A glutamate ends the chain of the target, a DUF7226 domain-containing protein from Bacteroidales, and places negative charge beside a largely hydrophobic helical surface. The starting binder was an 84-residue minibinder. All structures and outcomes here are unverified predictions, computed rather than measured.

Target sequence: MDSIQVVKEPELPFPQADSFERVINLCELLKQKGFICKDDITQNYDFDHRQTDYYSNAAKYLGLVEVVRENQQIGCILTRNGSRIFNLPIIERQLEFVKLILAHTAFQNTLKLYFDKGNVPTKGEVVEIMKSAKLYNIDSEQTYKRRASTVISWINWILELIE

Starting binder: QEEEIDDDKSFSFGLRLLLRAFKRLKSEKGNGSSEEVREFISFFLSLRDRRRARLRGMTPSERKEYIETSLIILEFLADFLQNN

This is the structural model for those sequences.
């Protein structure tokens, strides 16, 4: 029985990472390397420092990555659940990603609206869904709009699996 | 643009039909209509395959894996939407 249980919204930055593939790629790199400091992540993805924070925070939000200090450097490792997921065969791994995303009410309710409308929700509709969720530390309309872009993008990633 | 069958309305309508078909299949508990639903889903997925640029260049094995993933995810989403 594969049901989704809604998790309490974590007290972590809501994702601002429009490429879910890059979240996956970060985790794949961590599986290969173990620990990677932030500077090496920045170089590996041709990011700036804000992009590095956005994608590591997105992975942390999903419970895939931890931020840790090793040898006086701050960097990332996979969590136990991240390691478990990235050892699964590809079909099961994709399903686990869908479950992780949809465990969060902002994403879950956006997907439900997609199917109710029969079309992708507008950014304004997603912002209203996000305001109804108990999101950590968002208080400007501009921040809502930027992060609504991530919600739409991750929902589109899910839908592309069944297109 | 006009040569693509998958505009936003076509895609959303087809997806709703697929999800209704999966919901019906899950509700009917092995009744005779399930074969029609599976045949429709297989037909829809094969049309989607022929039109999606990301599937071009895939080996037969890669394409099979992609379709199998799609069916598993679609079944999960149908169950999720029915129960939530």
């Amino acid at each position: 029985m594969d049901s989704i249980q809604v998790v309490k919204e974590p007290e972590l930055p809501f994702p601002q990472a429009d490429s879910f593939e890059r979240v996956i790629n970060l985790c794949e790199l961590l599986k290969q390397k173990g620990f990677i400091c932030k500077d090496d992540i920045t170089q590996n993805y041709d990011f700036d420092h804000r992009q590095t924070d956005y994608y590591s925070n997105a992975a942390k939000y999903l419970g895939l990555v931890e931020v840790v200090r090793e040898n006086q450097q701050i960097g990332c490792i996979l969590t136990r659940n991240g390691s478990r997921i990235f050892n699964l065969p590809i079909i099961e791994r994709q399903l686990e990603f869908v479950k992780l995303i949809l465990a969060h009410t902002a994403f879950q309710n956006t997907l439900k609206l997609y199917f109710d409308k029969g079309n992708v929700p507008t950014k304004g509709e997603v912002v209203e869904i996000m305001k109804s969720a108990k999101l950590y530390n968002i208080d400007s309309e501009q921040t809502y709009k930027r992060r609504a872009s991530t919600v739409i993008s991750w929902i589109n990633w899910i839908l592309e699996l069944i297109e | 643009q006009e040569e693509e069958i998958d505009d936003d309305k076509s895609f959303s309508f087809g997806l709703r039909l697929l999800l209704r078909a999966f919901k019906r299949l899950k509700s009917e508990k092995g009744n005779g209509s399930s074969e029609e639903v599976r045949e429709f889903i297989s037909f829809f997925l094969s049309l989607r395959d022929r039109r999606r640029a990301r599937l071009r260049g895939m080996t037969p094995s890669e394409r099979k894996e992609y379709i199998e993933t799609s069916l598993i995810i679609l079944e999960f989403l149908a169950d999720f939407l029915q129960n939530n």

The binder's third helix lay along the target from Ile90 to Phe115, while its second helix approached that terminal glutamate, Glu163. Each mutant was made from the best design so far, the baseline, and compared with it.

Consider first p.Arg52Glu + p.Phe76Leu, which was predicted to hurt binding. Binder Phe76 had rested against target Asp2, Ile4, Leu95, Val98 and Lys99, and the smaller leucine may have covered that patch less well. Position 52, which grazed target Glu163, turned from positive to negative. The mutant could not be placed reliably, so its new contacts were unknown.

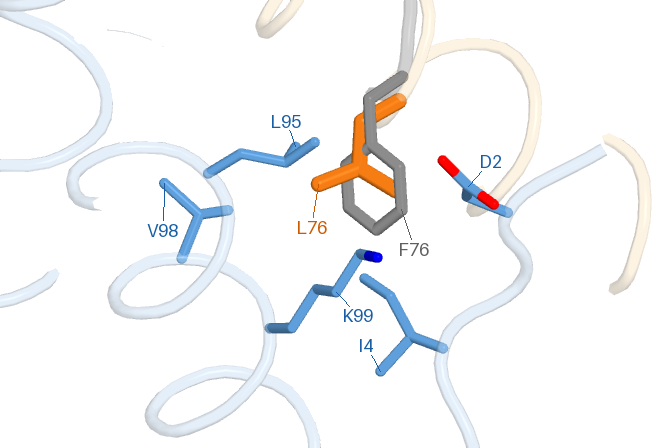
The p.Phe76Leu change near target Ile4, Leu95, Val98 and Lys99, with the old side chain gray, the new one orange and target residues blue. Throughout, dashed lines are the polar contacts of just the one model drawn; the text follows the consensus of the predictions, so the two can differ.

The mutant p.Arg16His + p.Arg48Lys + p.Phe76His was classed as likely to reduce affinity. Binder Arg16 had only brushed target Gly118, but Arg48 had hydrogen-bonded to the backbone of target Ile162 and Glu163. Lysine lacks arginine's broad donor group, and histidine brought polarity to the greasy patch under position 76. Without a dependable pose, neither explanation could be checked.

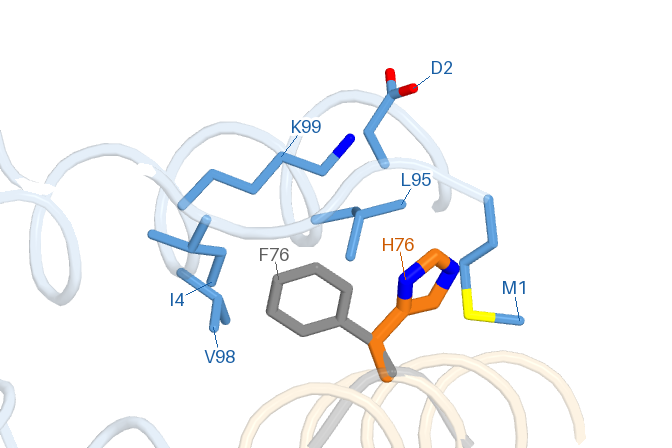
The p.Phe76His change beside target Ile4, Leu95, Val98 and Lys99.

Under p.Arg48Tyr + p.Ser70Trp, predicted affinity went down. Both original binder residues had bonded to the target's backbone, Arg48 at Ile162 and Glu163, and Ser70 at Leu161. Tyrosine removed a positive charge, and tryptophan was probably too bulky for a place suited to a small hydroxyl. No clear binding arrangement emerged.

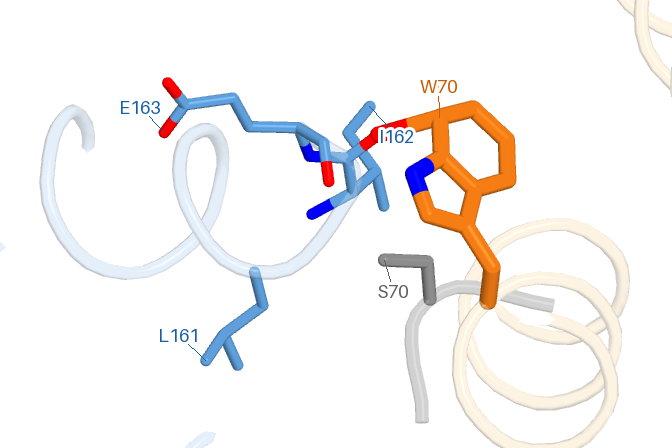
The p.Ser70Trp change beside target Leu161, Ile162 and Glu163.

With p.Phe11Ile + p.Ile73Lys, modelled binding weakened. Binder Ile73 had nestled among target Leu95, Val98, Leu161 and Ile162, where burying a lysine's charge would be costly. Position 11 also gave up the ring that had leaned on target Glu163. The mutant's placement was uncertain.

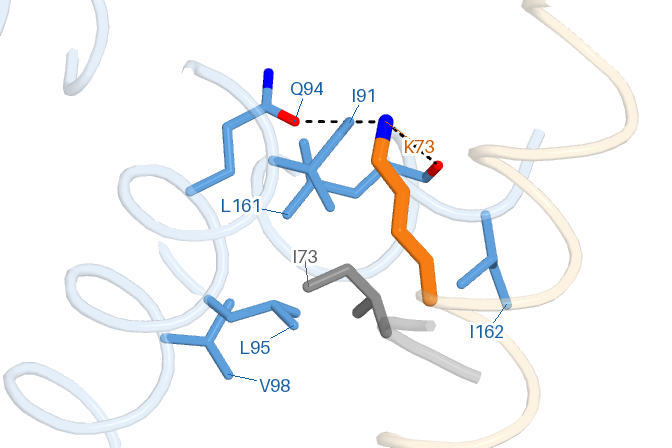
The p.Ile73Lys change among target Leu95, Val98, Leu161 and Ile162.

Against the baseline, p.Arg48His + p.Ser70Leu likely lost on binding, and it had no trustworthy pose. Histidine is shorter than the binder arginine that had reached the target's last residues, and leucine's side chain cannot replace the hydrogen bond from binder Ser70 to target Leu161. Small and polar again seemed to suit position 70, although it never changed alone.

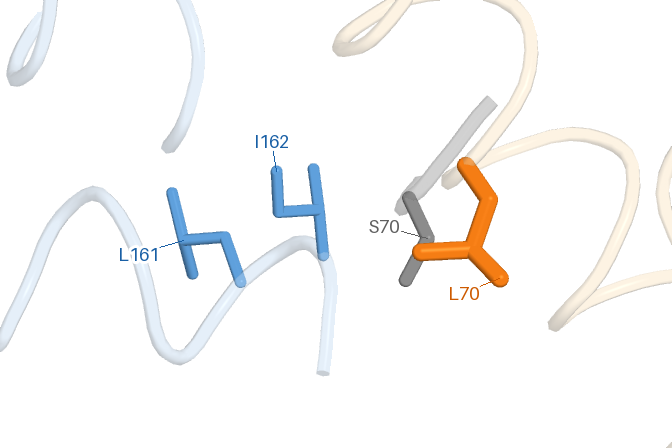
The p.Ser70Leu change next to target Leu161 and Ile162.

For p.Arg52Lys + p.Tyr66Phe + p.Leu77Met, the prediction was impaired binding. These conservative changes left the pose unresolved. Binder Tyr66 had bonded to the backbone of target Glu160 and Glu163, so the missing hydroxyl was a plausible cause. Binder Arg52 had only grazed target Glu163, and Leu77 had lightly touched a hydrophobic cluster including target Val98, Leu102 and Ile162.

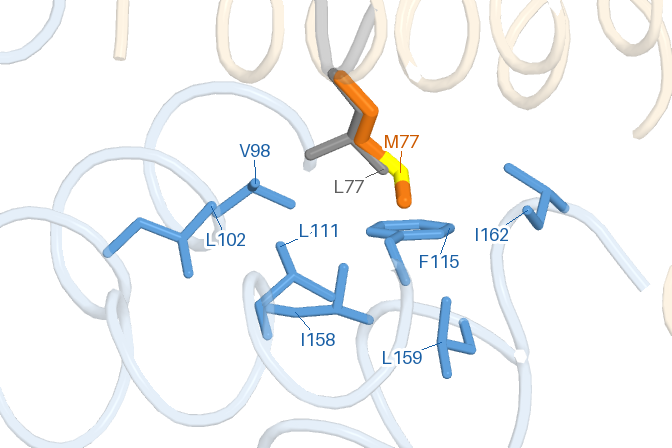
The p.Leu77Met change facing target Val98, Leu102, Leu111, Ile158 and Ile162.

Next came p.Lys9Arg + p.Phe76Tyr + p.Leu77Phe, which was expected to hurt binding. Binder Lys9 had no lasting contact with the target. The other changes added a hydroxyl near target Leu95 and Val98 and a rigid ring near target Ile158 and Ile162. Polarity or crowding may have been responsible, but the geometry was too uncertain to tell.

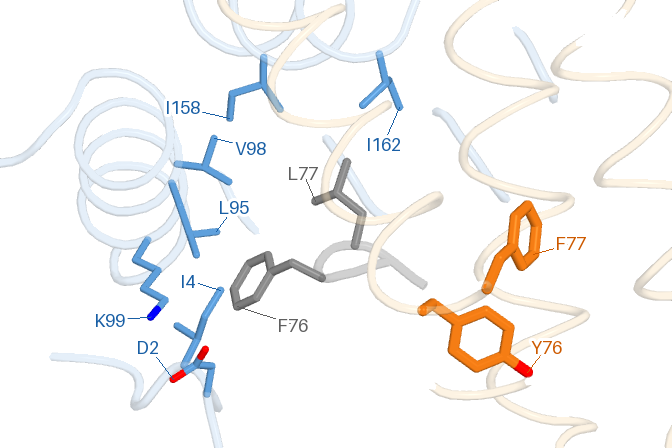
The p.Phe76Tyr and p.Leu77Phe changes near target Leu95, Val98, Ile158 and Ile162, with the mutant superimposed on the baseline's pose.

The mutant p.Leu74Phe + p.Phe76Ile + p.Leu81Ile was classed as likely to reduce affinity, with no settled pose. Binder Leu74 had touched target Ile162, and Leu81 had touched target Phe115. All the replacements were hydrophobic, which suggested that shape mattered too. Isoleucine lacks the flat face of Phe76, and branches closer to the backbone than leucine, making it less comfortable in a helix.

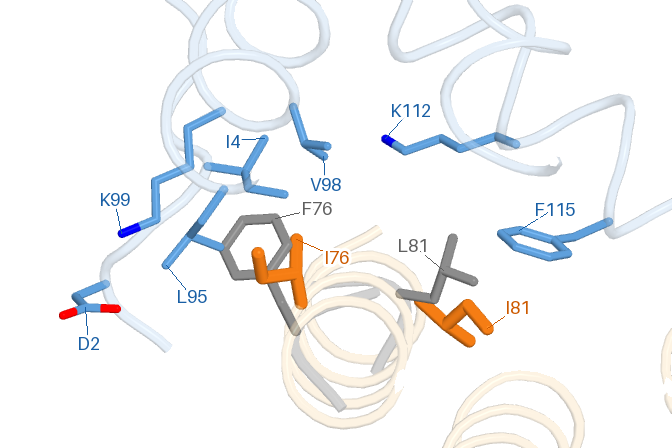
The p.Phe76Ile and p.Leu81Ile changes near target Leu95, Val98, Lys112 and Phe115.

Under p.Glu65Gln + p.Ile73Lys, computed affinity fell. Position 65 of the binder, beside target Ile90, lost its charge but stayed polar. Lysine at 73 again faced the target's hydrophobic side chains, and again the binder could not be positioned with confidence. The repetition cast suspicion on that lysine without isolating it.

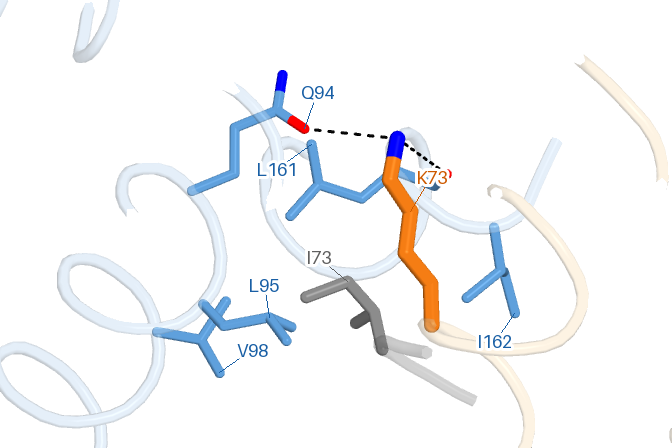
The p.Ile73Lys change near target Gln94, Leu95, Val98, Leu161 and Ile162.

With p.Leu77Lys + p.Asp79Phe + p.Leu81Ile, predicted binding weakened sharply. Binder Leu77 had made only light contact, but it faced target Val98, Leu102, Leu111, Ile158 and Ile162, probably poor company for a charge. A large ring also replaced binder Asp79 near target Asp2, and the side chain against target Phe115 changed shape. No reliable complex was obtained.

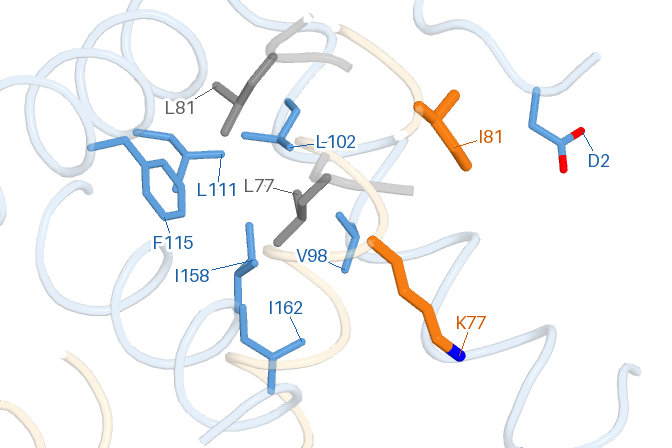
The p.Leu77Lys and p.Leu81Ile changes near target Leu102, Leu111, Phe115 and Ile162, with the mutant superimposed on the baseline's pose.

Against the baseline, p.Leu25Tyr + p.Phe43Tyr + p.Glu65Val likely won on binding by a wide margin. Neither binder Leu25 nor Phe43 had held a steady contact. Tyr25 now lay against target Phe115 and Asp116, hydrogen-bonding to Asp116 and the backbone of Lys112, while Tyr43 bonded to target Glu163. Binder Val65 kept the contact with target Ile90, now with a nonpolar side chain.

The pose shifted as well. Binder Phe40 met target Tyr114, Phe44 met target Ile162, and Arg54 bonded to the backbone of target Glu163. Binder Tyr66 lost its bond to target Glu160, and Ile73 left target Val98. The tyrosines plausibly anchored the first two helices, though no single change could be credited. All three were carried forward as the new baseline.

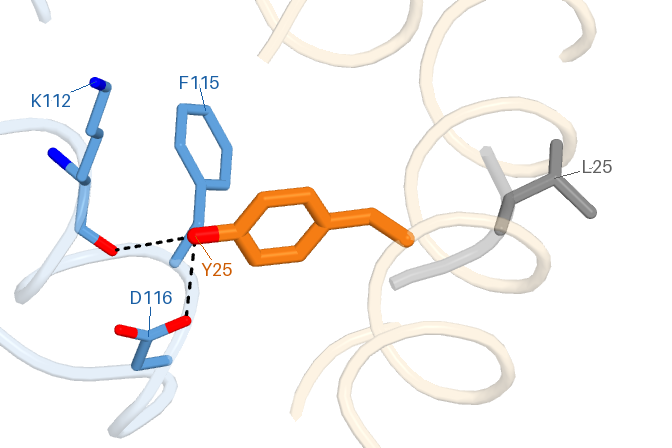
The p.Leu25Tyr change beside target Lys112, Phe115 and Asp116, with the old binder superimposed on the new pose.

For p.Arg51Gly + p.Glu68Pro + p.Asn84Ile, the prediction was greatly impaired binding. Binder Ile84 still touched target Lys112 but lacked the asparagine's hydrogen bond. Pro68 still met target Ile91, and Gly51, like the arginine, grazed target Ile162, but both residues tend to destabilize helices. Despite some new contacts elsewhere, binder Tyr25 lost its packing against target Phe115 and Asp116, and Phe40 left target Tyr114.

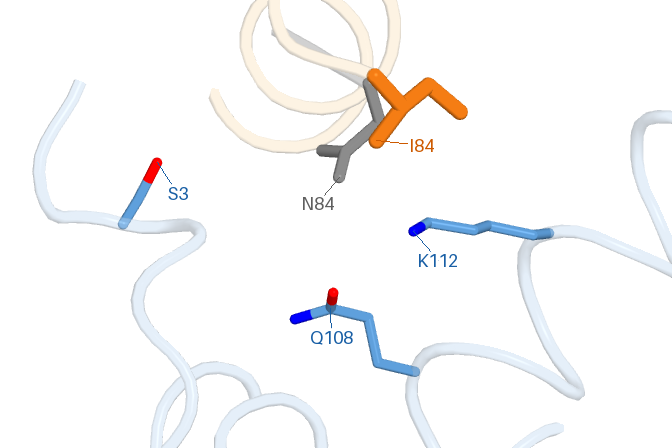
The p.Asn84Ile change near target Ser3, Gln108 and Lys112.

Now consider p.Phe11Arg + p.Lys26Arg, which was predicted to hurt binding considerably. Binder Phe11 had only skimmed target Ile162, whereas Arg11 formed a salt bridge with target Glu163. However, binder Tyr43 lost its bond to that glutamate, and Arg26 did not keep the lysine's bond to the backbone of target Asp116. Binder Phe76 and Phe80 also parted from target Leu102 and Phe115, respectively. The salt bridge apparently could not repay these losses.

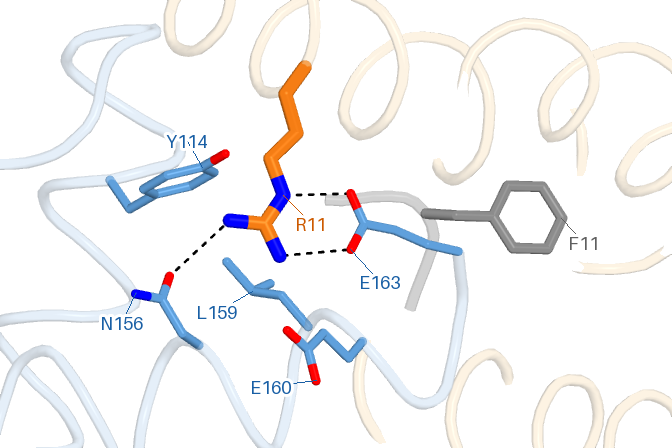
The p.Phe11Arg change near target Leu159, Glu160 and Glu163, with the old binder superimposed on the new pose.

The mutant p.Thr69Leu + p.Ile72Thr + p.Asp79Phe was classed as likely to reduce affinity greatly. Binder Ile72 had covered target Ile91 and Leu95, which the smaller, polar threonine would probably do less well. Bulk was added at position 69, against target Gln94, and at 79, against target Met1. The resulting pose was too doubtful to read.

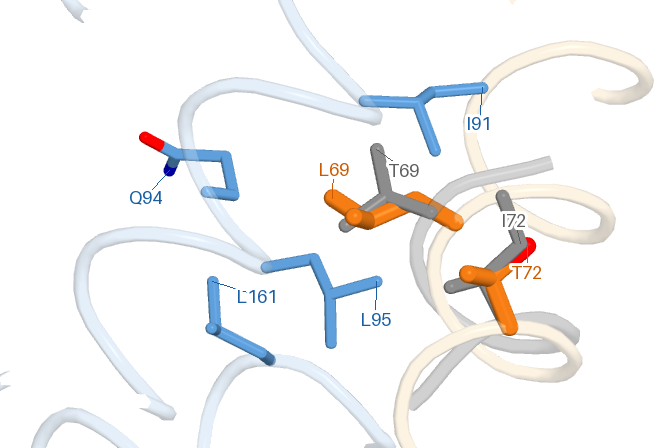
The p.Thr69Leu and p.Ile72Thr changes beside target Ile91, Gln94, Leu95 and Leu161.

Under p.Tyr25Ile + p.Lys26Ala + p.Glu68Asp, predicted affinity dropped steeply. Binder Ile25 merely brushed target Asp116, without the tyrosine's packing or hydrogen bonds, and Ala26 lost the bond to that residue's backbone. The shorter Asp68 scarcely reached target Ile91. The binder shifted, and its Phe44, Phe76 and Phe80 each shed packing, consistent with the first helix helping to hold the rest in place.

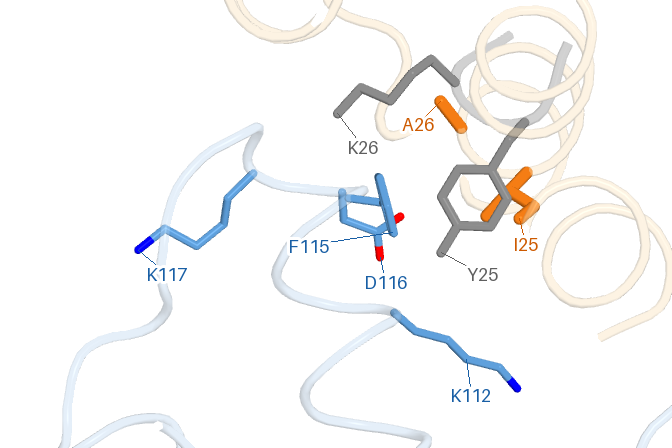
The p.Tyr25Ile and p.Lys26Ala changes near target Lys112, Phe115, Asp116 and Lys117.

With p.Leu47Phe + p.Arg54Met + p.Leu81Ile, modelled binding weakened greatly, and no credible pose remained. Binder Leu47 had rested on target Glu163 while Arg54 bonded to its backbone. Methionine cannot donate that bond, and phenylalanine may have crowded the chain end. Isoleucine at 81, facing target Phe115, once more accompanied a loss.

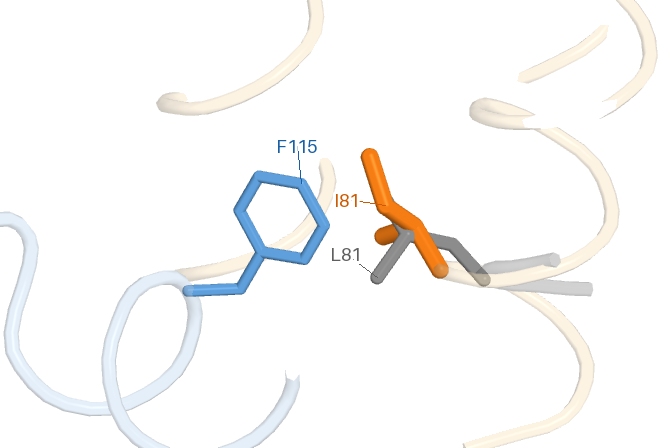
The p.Leu81Ile change next to target Phe115.

Against the baseline, p.Lys29Arg + p.Asp79Ala likely won on binding. The contacts did not explain why: binder position 29 still grazed target Asp116, and 79 still touched target Met1. Alanine favors helices and removed a negative charge near target Asp2 without adding the bulk of the phenylalanine tried earlier, which may have helped. Both changes were kept in the baseline.

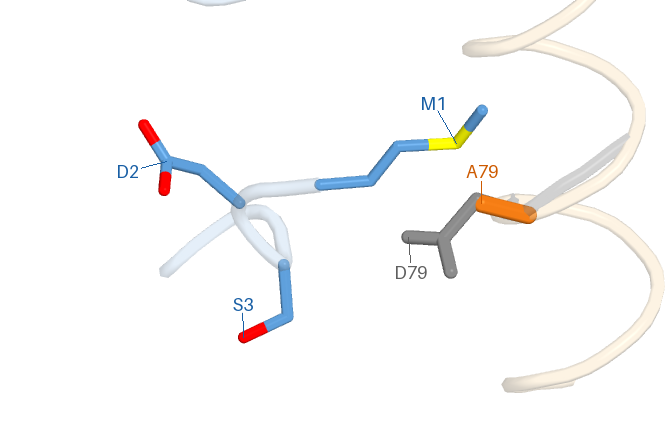
The p.Asp79Ala change beside target Met1, Asp2 and Ser3.

For p.Ile5Glu + p.Val65Gln, the prediction was greatly impaired binding. Binder position 5 had no steady target contact before or after, and Gln65 still touched target Ile90. Elsewhere, binder Leu18 left target Phe115, Thr69 left target Leu161, and Arg51 lost its bond to the backbone of target Ile162. Valine may suit Ile90 better than a polar side chain, although an indirect effect of Glu5 could not be excluded.

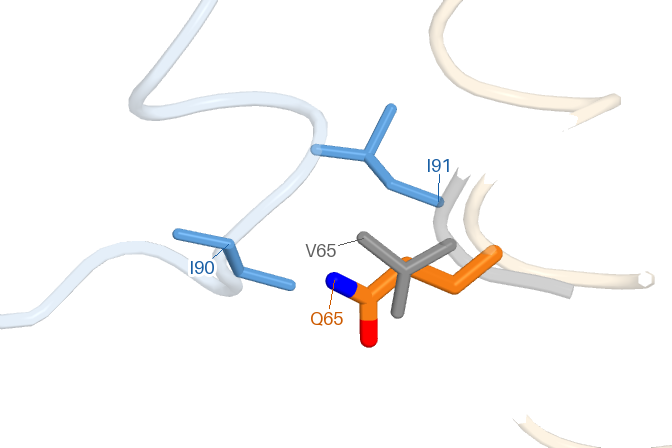
The p.Val65Gln change beside target Ile90 and Ile91.

The best design overall carried p.Leu25Tyr + p.Lys29Arg + p.Phe43Tyr + p.Glu65Val + p.Asp79Ala. It had a confidently modelled interface and was predicted to bind far better than the starting binder.

Final binder: QEEEIDDDKSFSFGLRLLLRAFKRYKSERGNGSSEEVREFISYFLSLRDRRRARLRGMTPSERKVYIETSLIILEFLAAFLQNN

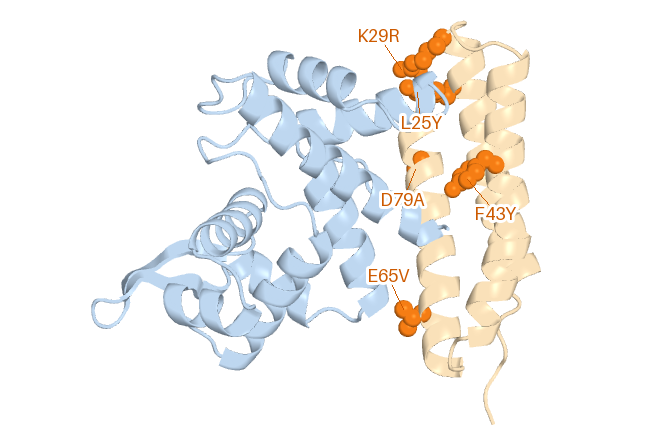
The final complex, with the target pale blue, the binder pale orange and the side chains that differ from the start as orange spheres.

The predictions favored a hydrophobic third helix, with binder Val65, Ile72, Ile73, Phe76, Phe80 and Leu81 covering the target from Ile90 to Phe115, and a small alanine at 79. On the first helix, they favored Tyr25 and Lys26, which supplied hydrogen bonds around target Asp116. At the target's chain end, Leu161 to Glu163, they favored donors: the hydroxyls of binder Tyr43, Tyr66 and Ser70, and the arginines at 51 and 54. Binder Asn84 added a bond to target Lys112.

Because changes always came in groups, each preference remained an inference. The predictions argued against lysine at binder positions 73 and 77, bulk at 70 and 79, isoleucine at 81, glycine or proline within the helices, and every replacement tried for Arg48 or Phe76. They favored closely fitted nonpolar side chains at the center, with hydrogen bonds anchoring the edges.